Engineer: The binder covers a mostly helical patch of the Flavobacteriaceae response regulator rcp1, where hydrophobic side chains lie among acidic ones.

The target sequence is: MNPINIFLADDDEDDRELFMDALSELPIETSVKQFENGVDLMAELYSGNPKPDTIFLDLRMPLMDGFECLTDIRSIPELSEIQIIIYSTSFNQNEVDQLKEAGANLYIKKPNSYNQLKTVLYKSLKPFQNTTSKTSDDLNFTVIV

The starting binder, a 71-residue minibinder, is: QGRYEFPEGVDWNSMDAIYSILQALLARAKTNPDIDEDLEEFRRLAQQSTSPFVKRQVERNIRIVRDYRAQ

Predicted complex (target, then binder):
């Protein structure tokens, strides 16, 4: 099985480290590229380099925020198949609704515990682990644990 | 320091080129006293583009650089 290629865009070094630690403990083979701001993320996405399977996208980032990145990515046909997961410290239902309408695939409120983080990451990557399964159970757009 | 020298042969319809220029301007934004002149040159050169996407992005890029410098 090929690794799941992940881009993680988040300006908080501690959150990136926690994400990487939790991910490394899952029974899922992954490859992660990290970005500290939306400009560097978009520069990579417009490059000729291979595209990710999924992007975990923080809303509050310097230079270009997550909503700006989401809107731009969804305007690019070559990037239309990338799964975009919003990964945010806050929850506001109006903002969540706007993100869903803009084309985000999942909204995850950053969990307060490490075990919850592992659970959320596992669930968010589950669709890539079973390529023959159509999602017969509706996944809720919003994941709050 | 000094004025940013825009690359020759830029494809002004390419978003890859526009983001590469943005990264270069951001790298200079806090230390280059001439950044406003570079931003105006960026806008002027982008008038060559026939892409509404490029033109809109260049205006957003100018805002991004100015906001970053002001921090």
């Amino acid at each position: 099985m090929n690794p799941i290629n992940i881009f993680l865009a988040d300006d908080d070094e501690d959150d990136r480290e926690l994400f990487m630690d939790a991910l490394s403990e899952l029974p899922i083979e992954t490859s992660v590229k990290q970005f500290e701001n939306g400009v560097d993320l978009m520069a990579e996405l417009y490059s000729g380099n291979p595209k990710p399977d999924t992007i975990f996208l923080d809303l509050r980032m310097p230079l270009m925020d997550g909503f700006e990145c989401l809107t731009d990515i969804r305007s690019i046909p070559e990037l239309s198949e990338i799964q975009i997961i919003i990964y945010s410290t806050s929850f506001n239902q109006n903002e969540v609704d706007q993100l869903k309408e803009a084309g985000a695939n999942l909204y995850i409120k950053k969990p307060n515990s490490y075990n919850q983080l592992k659970t959320v990451l596992y669930k968010s990557l589950k669709p890539f682990q079973n390529t023959t399964s159509k999602t017969s159970d509706d996944l809720n757009f919003t994941v709050i644990v | 320091q000094g004025r940013y020298e825009f690359p020759e042969g830029v494809d002004w319809n390419s978003m890859d080129a526009i983001y590469s220029i943005l990264q270069a301007l951001l790298a200079r934004a806090k230390t280059n006293p001439d950044i406003d002149e570079d931003l105006e040159e960026f806008r002027r050169l982008a008038q060559q583009s026939t892409s509404p996407f490029v033109k809109r992005q260049v205006e957003r890029n100018i805002r991004i650089v100015r906001d970053y410098r002001a921090q």

How do they meet?

Analyst: All structures here, and all gains, losses and ties, are computed rather than measured. On binder helix 1, M15 and D16 touch target Y46, while Y19 lies against M42, A43, Y46 and M64 and hydrogen-bonds to D72. Binder Q23 hydrogen-bonds to target D40 and touches A43. Binder L22, L26, I64 and Y68 cover target V39, L63 and M64. From helix 3, R60 and R63 form salt bridges with target D72 and E68, respectively.

Engineer: Briefly, what do M to L at position 15, L to A at 22 and R to K at 60 together do to binding?

Analyst: They impair it greatly, by prediction. The mutant has no reliable placement on the target. Alanine may leave target V39 uncovered, but the contacts with Y46 and D72 are also at stake, so no single substitution can be blamed.

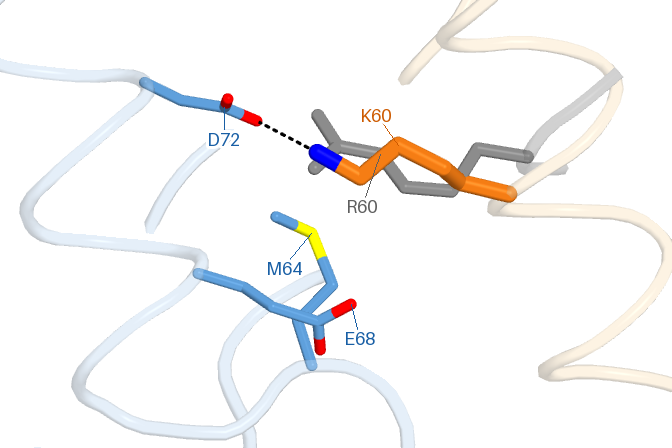
R to K at position 60 near target M64, E68 and D72, with the old side chain gray, the new one orange and target residues blue. The close-ups each come from a single predicted structure, whose polar contacts are dashed; the text follows the consensus of the predictions, so the two can differ.

Engineer: Does L to F at position 26 impair binding?

Analyst: Yes, predicted binding falls sharply, and no convincing complex emerges. Binder L26 nestles against target V39 and L63, where a rigid ring is probably too bulky.

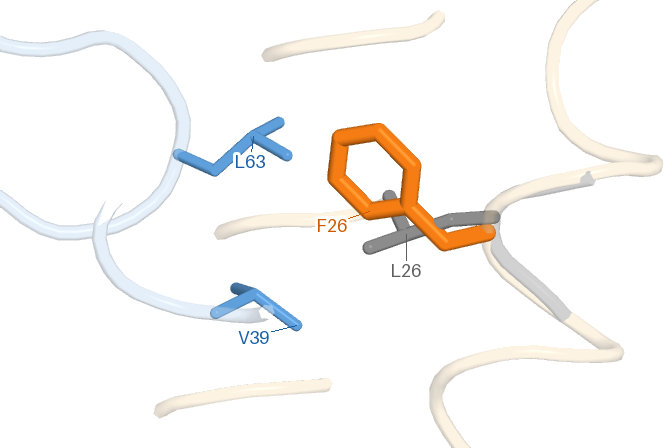
L to F at position 26, overlaid on the earlier design's pose, beside target V39 and L63.

Engineer: Is D to E at position 16 a stronger binder, a weaker one, or no change?

Analyst: A stronger one, as modelled, and it becomes the best design so far. Glutamate keeps the charge and the contact with target Y46, and also reaches S47. That extra reach may outweigh the loss of the salt bridge between binder R63 and target E68.

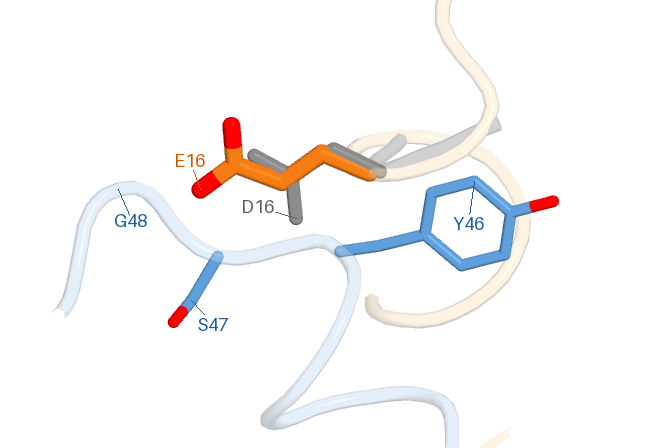
D to E at position 16, with target Y46, S47 and G48.

Engineer: In brief, L to Y at position 26 and binding?

Analyst: It is predicted to suffer badly, with no trustworthy arrangement of the chains. Tyrosine fares like phenylalanine, suggesting that the space by target V39 and L63 suits a smaller, aliphatic side chain.

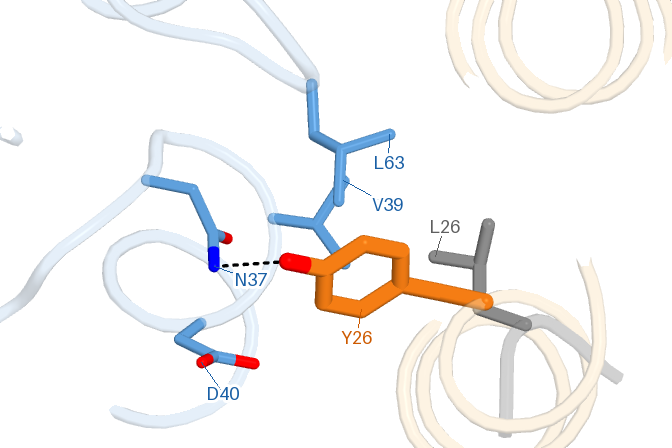
L to Y at position 26, with target N37, V39, D40 and L63.

Engineer: Does Y to V at position 68 weaken binding?

Analyst: Yes, greatly, in the prediction. The tyrosine on helix 3 rests against target L63, which the shorter valine only grazes, and binder Q23 loses target A43. Binder R60 gains M64 and R63 regains E68, but these apparently cannot replace the hydrophobic cover.

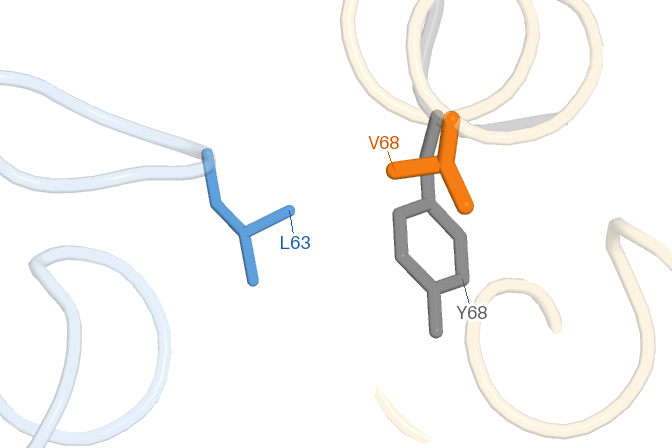
Y to V at position 68, beside target L63.

Engineer: Take Q to R at position 23, D to E at 36 and F to Y at 53. Stronger, weaker or unchanged?

Analyst: Stronger, by prediction, so all three carry forward. R23 replaces a hydrogen bond to target D40 with a salt bridge, giving up A43. Phenylalanine only brushes target Y46, whereas Y53 hydrogen-bonds to it. E36, on helix 2, makes no lasting contact, just like the aspartate. Binder Y19 also gains target V39, and R60 gains M64. This mutant cannot apportion the credit.

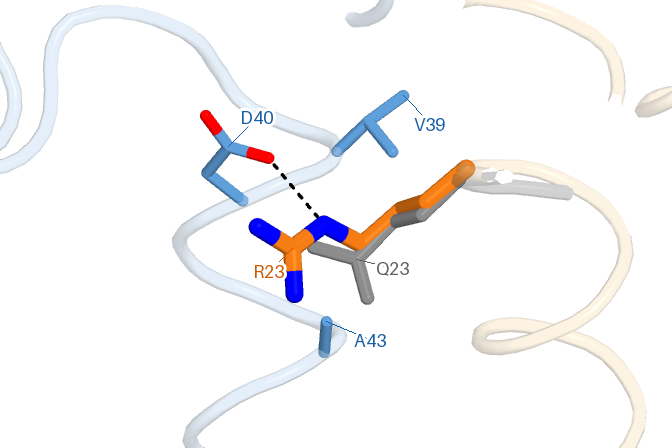
Q to R at position 23, with target V39, D40 and A43.

Engineer: What of E to K at position 16, L to R at 26 and I to L at 64?

Analyst: They severely impair computed binding, leaving the binder's placement uncertain. The mutant reverses a charge beside target Y46 and S47, puts a charge against hydrophobic V39 and L63, and reshapes the side chain touching V39, L63 and M64. Any of these could contribute.

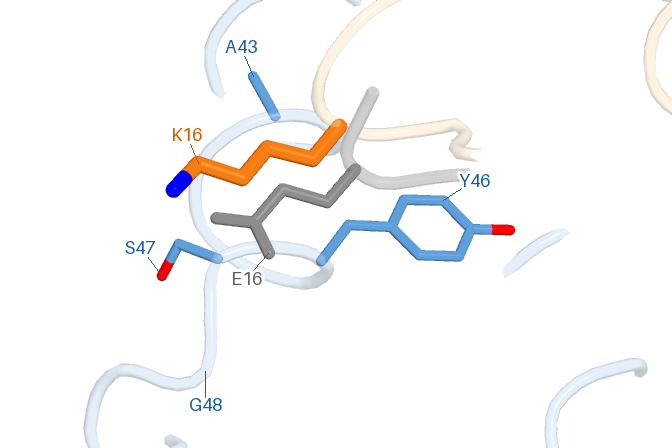
E to K at position 16, with target A43, Y46, S47 and G48.

Engineer: Does Y to K at position 19 hurt binding?

Analyst: Yes, a large loss is predicted, and no dependable complex forms. Binder Y19 sits centrally among target V39, M42, A43, Y46 and M64. A thin, charged lysine presumably cannot fill that hydrophobic site.

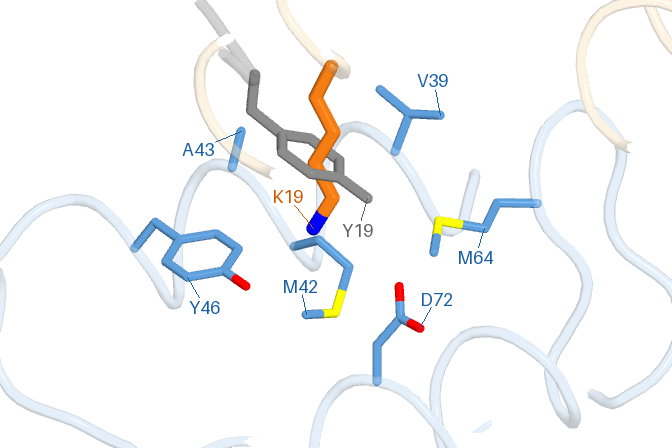
Y to K at position 19, with target V39, M42, A43, Y46, M64 and D72.

Engineer: Where does R to K at position 60 fall on its own: stronger, weaker or unchanged?

Analyst: Stronger, as computed, making this the best design so far. Lysine keeps the salt bridge with target D72 and drops the contact with M64, which does not explain the gain. The first mutant's loss therefore more likely comes from position 15 or 22, though the background differs.

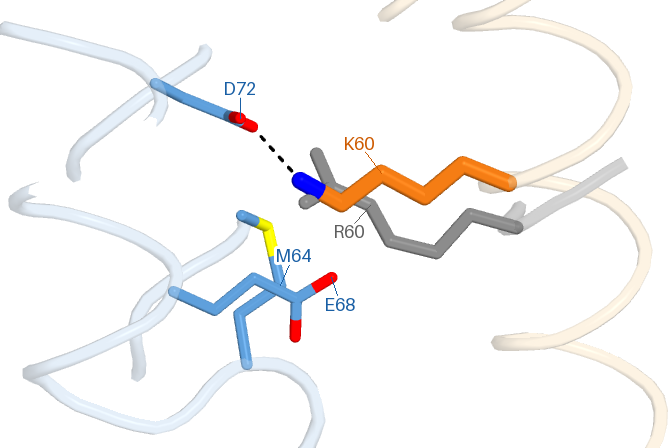
R to K at position 60, with target M64, E68 and D72.

Engineer: Briefly, G to E at position 2, E to P at 16 and R to K at 23?

Analyst: They impair predicted binding heavily, and the complex is left undefined. Binder G2, in a loop, has no stable contact, while E16 touches target S47 and R23 pairs with D40. Proline could distort helix 1, but its effect is not isolated.

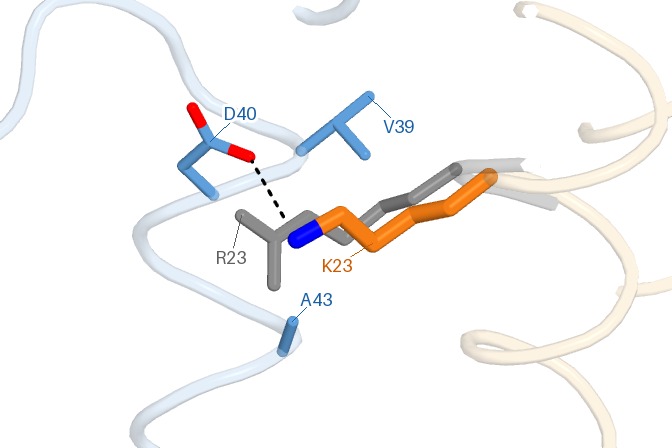
R to K at position 23, with target V39, D40 and A43.

Engineer: Does M to I at position 15 impair binding?

Analyst: Yes, the modelled drop is large. Isoleucine still touches target Y46, but binder Y19 loses V39. Branching near the backbone may shift helix 1, although the contacts hardly account for so big a loss.

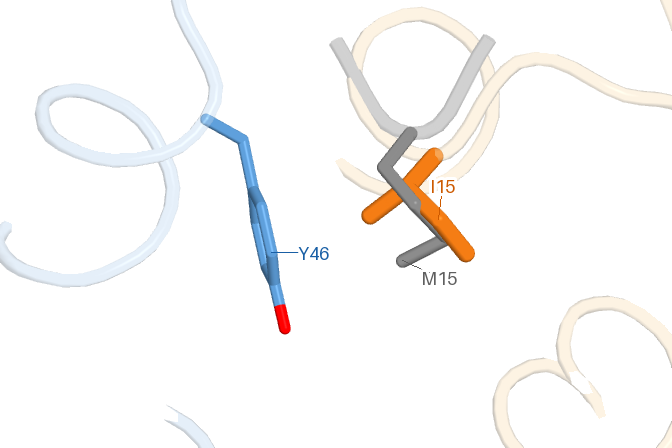
M to I at position 15, beside target Y46.

Engineer: How would you sort D to Y at position 34?

Analyst: Under little or no predicted change, so D34 stays. Neither side chain at this binder loop position holds a contact with the target, which probably explains the tolerance.

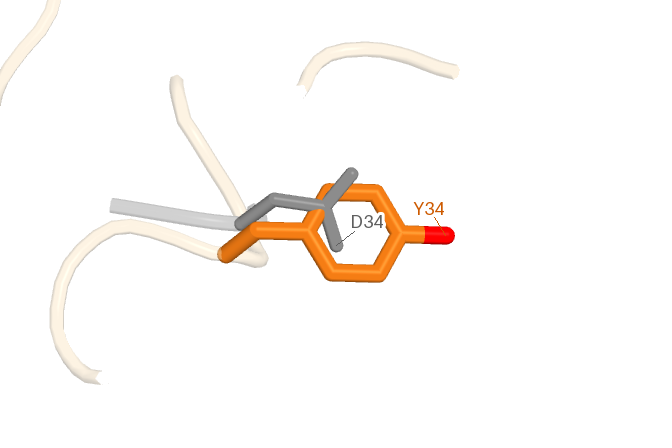
D to Y at position 34, with no target residue close enough to draw.

Engineer: And the effect of E to I at position 16?

Analyst: It greatly impairs binding in the model, with no credible docking. Glutamate reaches target S47 at the polar edge of the patch. Aspartate also supports a complex, so this spot seems to prefer an acidic side chain to a branched hydrophobic one.

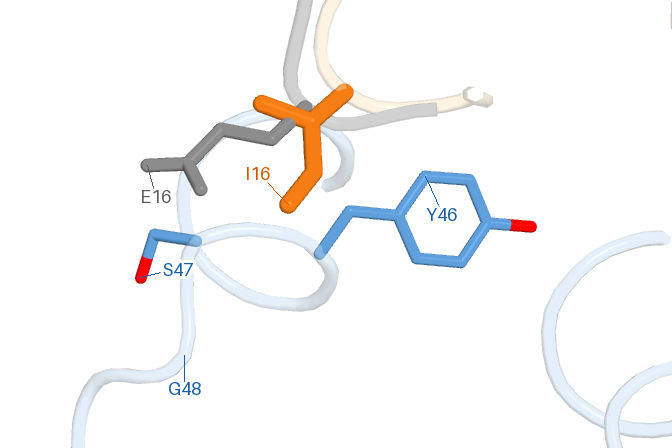
E to I at position 16, with target Y46, S47 and G48.

Engineer: Does R to Q at position 28 cost any binding?

Analyst: No, predicted binding is left about intact, and R28 is retained. Although on binder helix 1, this position engages the target with neither residue, so its charge seems to matter little.

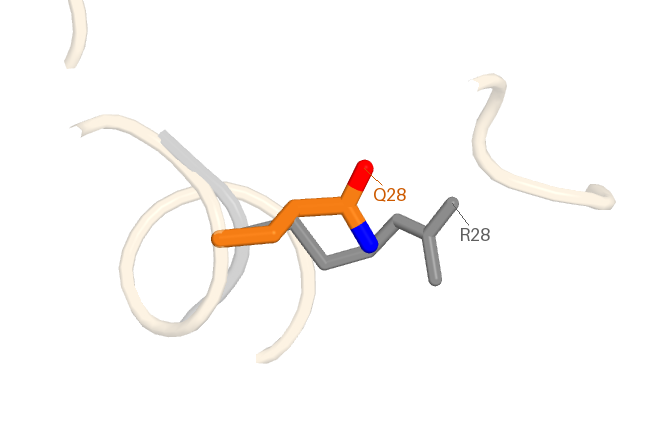
R to Q at position 28, with no target residue near enough to show.

Engineer: Stronger, weaker or unchanged for R to Q at position 23?

Analyst: Essentially unchanged, by prediction, and R23 stays. The salt bridge with target D40 reverts to a hydrogen bond, which appears to serve as well. The earlier triple substitution may thus owe more to Y53, though that is never tested alone.

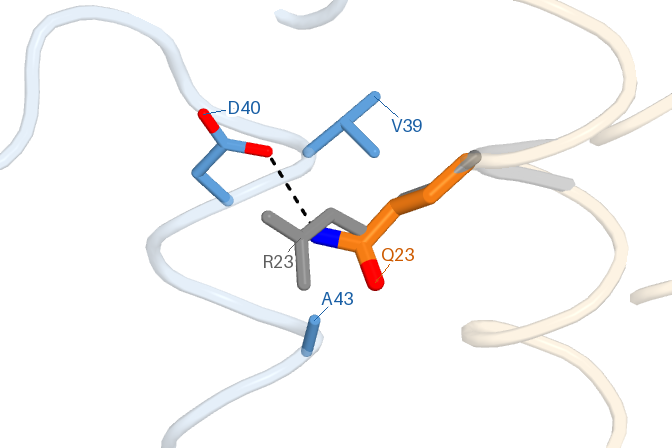
R to Q at position 23, with target V39, D40 and A43.

Engineer: In short, M to Y at position 15 and binding?

Analyst: It is expected to be far weaker, and the binder finds no clear seat. Given the isoleucine result too, flexible, unbranched methionine probably fits against target Y46 in a way stiffer shapes cannot.

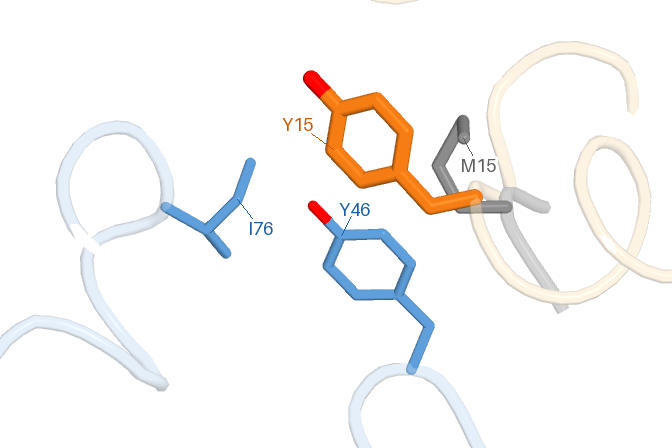
M to Y at position 15, with target Y46 and I76.

Engineer: Does Y to D at position 19 damage binding?

Analyst: Yes, severely, as computed, and no reliable complex remains. Aspartate removes the ring from target V39, M42, A43, Y46 and M64 and brings negative charge near D72. Like lysine, it seems ill suited to burial here.

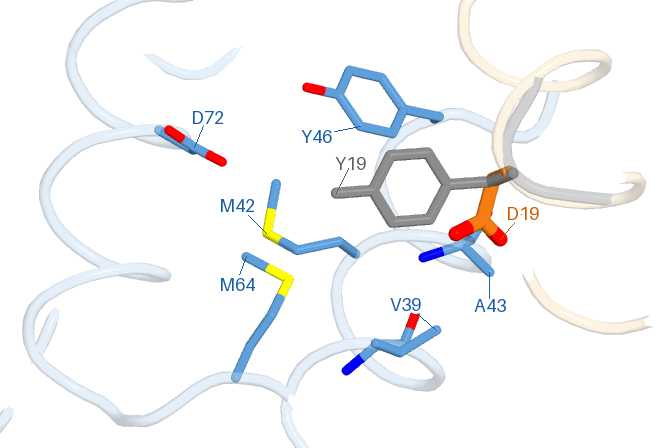
Y to D at position 19, overlaid on the earlier design's pose, with target V39, M42, A43, Y46, M64 and D72.

Engineer: Which bin takes Y to F at position 19: stronger, weaker or no change?

Analyst: Much weaker, by prediction. Phenylalanine keeps target M42, A43, Y46 and M64 but loses V39, while binder E16 regains Y46. The hydroxyl appears to matter. It bonds to target D72 in the starting design, but not in the best design so far, so the reason is uncertain.

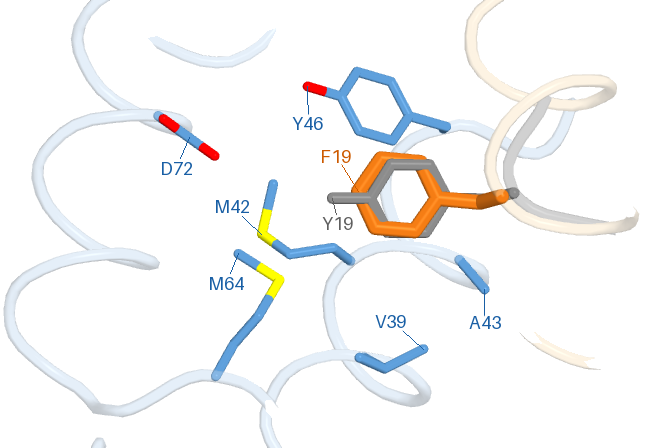
Y to F at position 19, with target V39, M42, A43, Y46, M64 and D72.

Engineer: Which design comes out best overall?

Analyst: The one with D to E at position 16, Q to R at 23, D to E at 36, F to Y at 53 and R to K at 60. It is predicted to bind far better than the start, through a confidently modelled interface.

Its sequence is: QGRYEFPEGVDWNSMEAIYSILRALLARAKTNPDIEEDLEEFRRLAQQSTSPYVKRQVEKNIRIVRDYRAQ

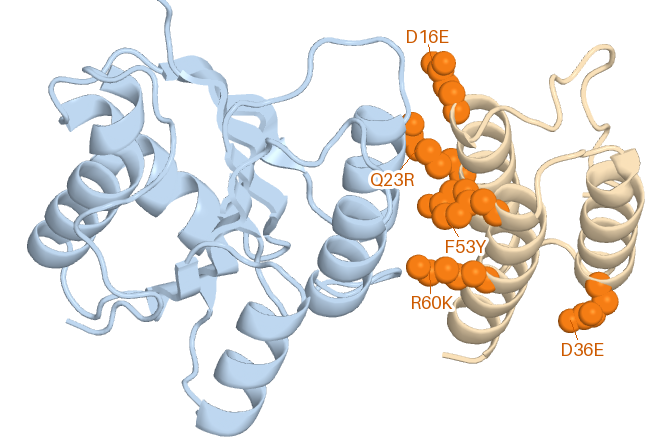
The whole final complex, with the target pale blue, the binder pale orange and side chains that differ from the start as orange spheres.

Engineer: What does this target want from a binder?

Analyst: The predictions favor a closely fitted hydrophobic center. Binder Y19 fills the site formed by target V39, M42, A43, Y46 and M64, and flexible M15 flanks Y46. Aliphatic L26 meets V39 and L63, and the long Y68 reaches L63. L22 and I64 complete the cover, though neither is varied alone.

Around that center, they favor glutamate at binder position 16 by target S47, arginine or glutamine at 23 for D40, lysine at 60 for D72, and possibly tyrosine at 53 for Y46. Positions 28 and 34 tolerate the changes tried. They disfavor rings at 26, isoleucine or tyrosine at 15, isoleucine at 16, a short side chain at 68, and charge or even loss of the hydroxyl at 19.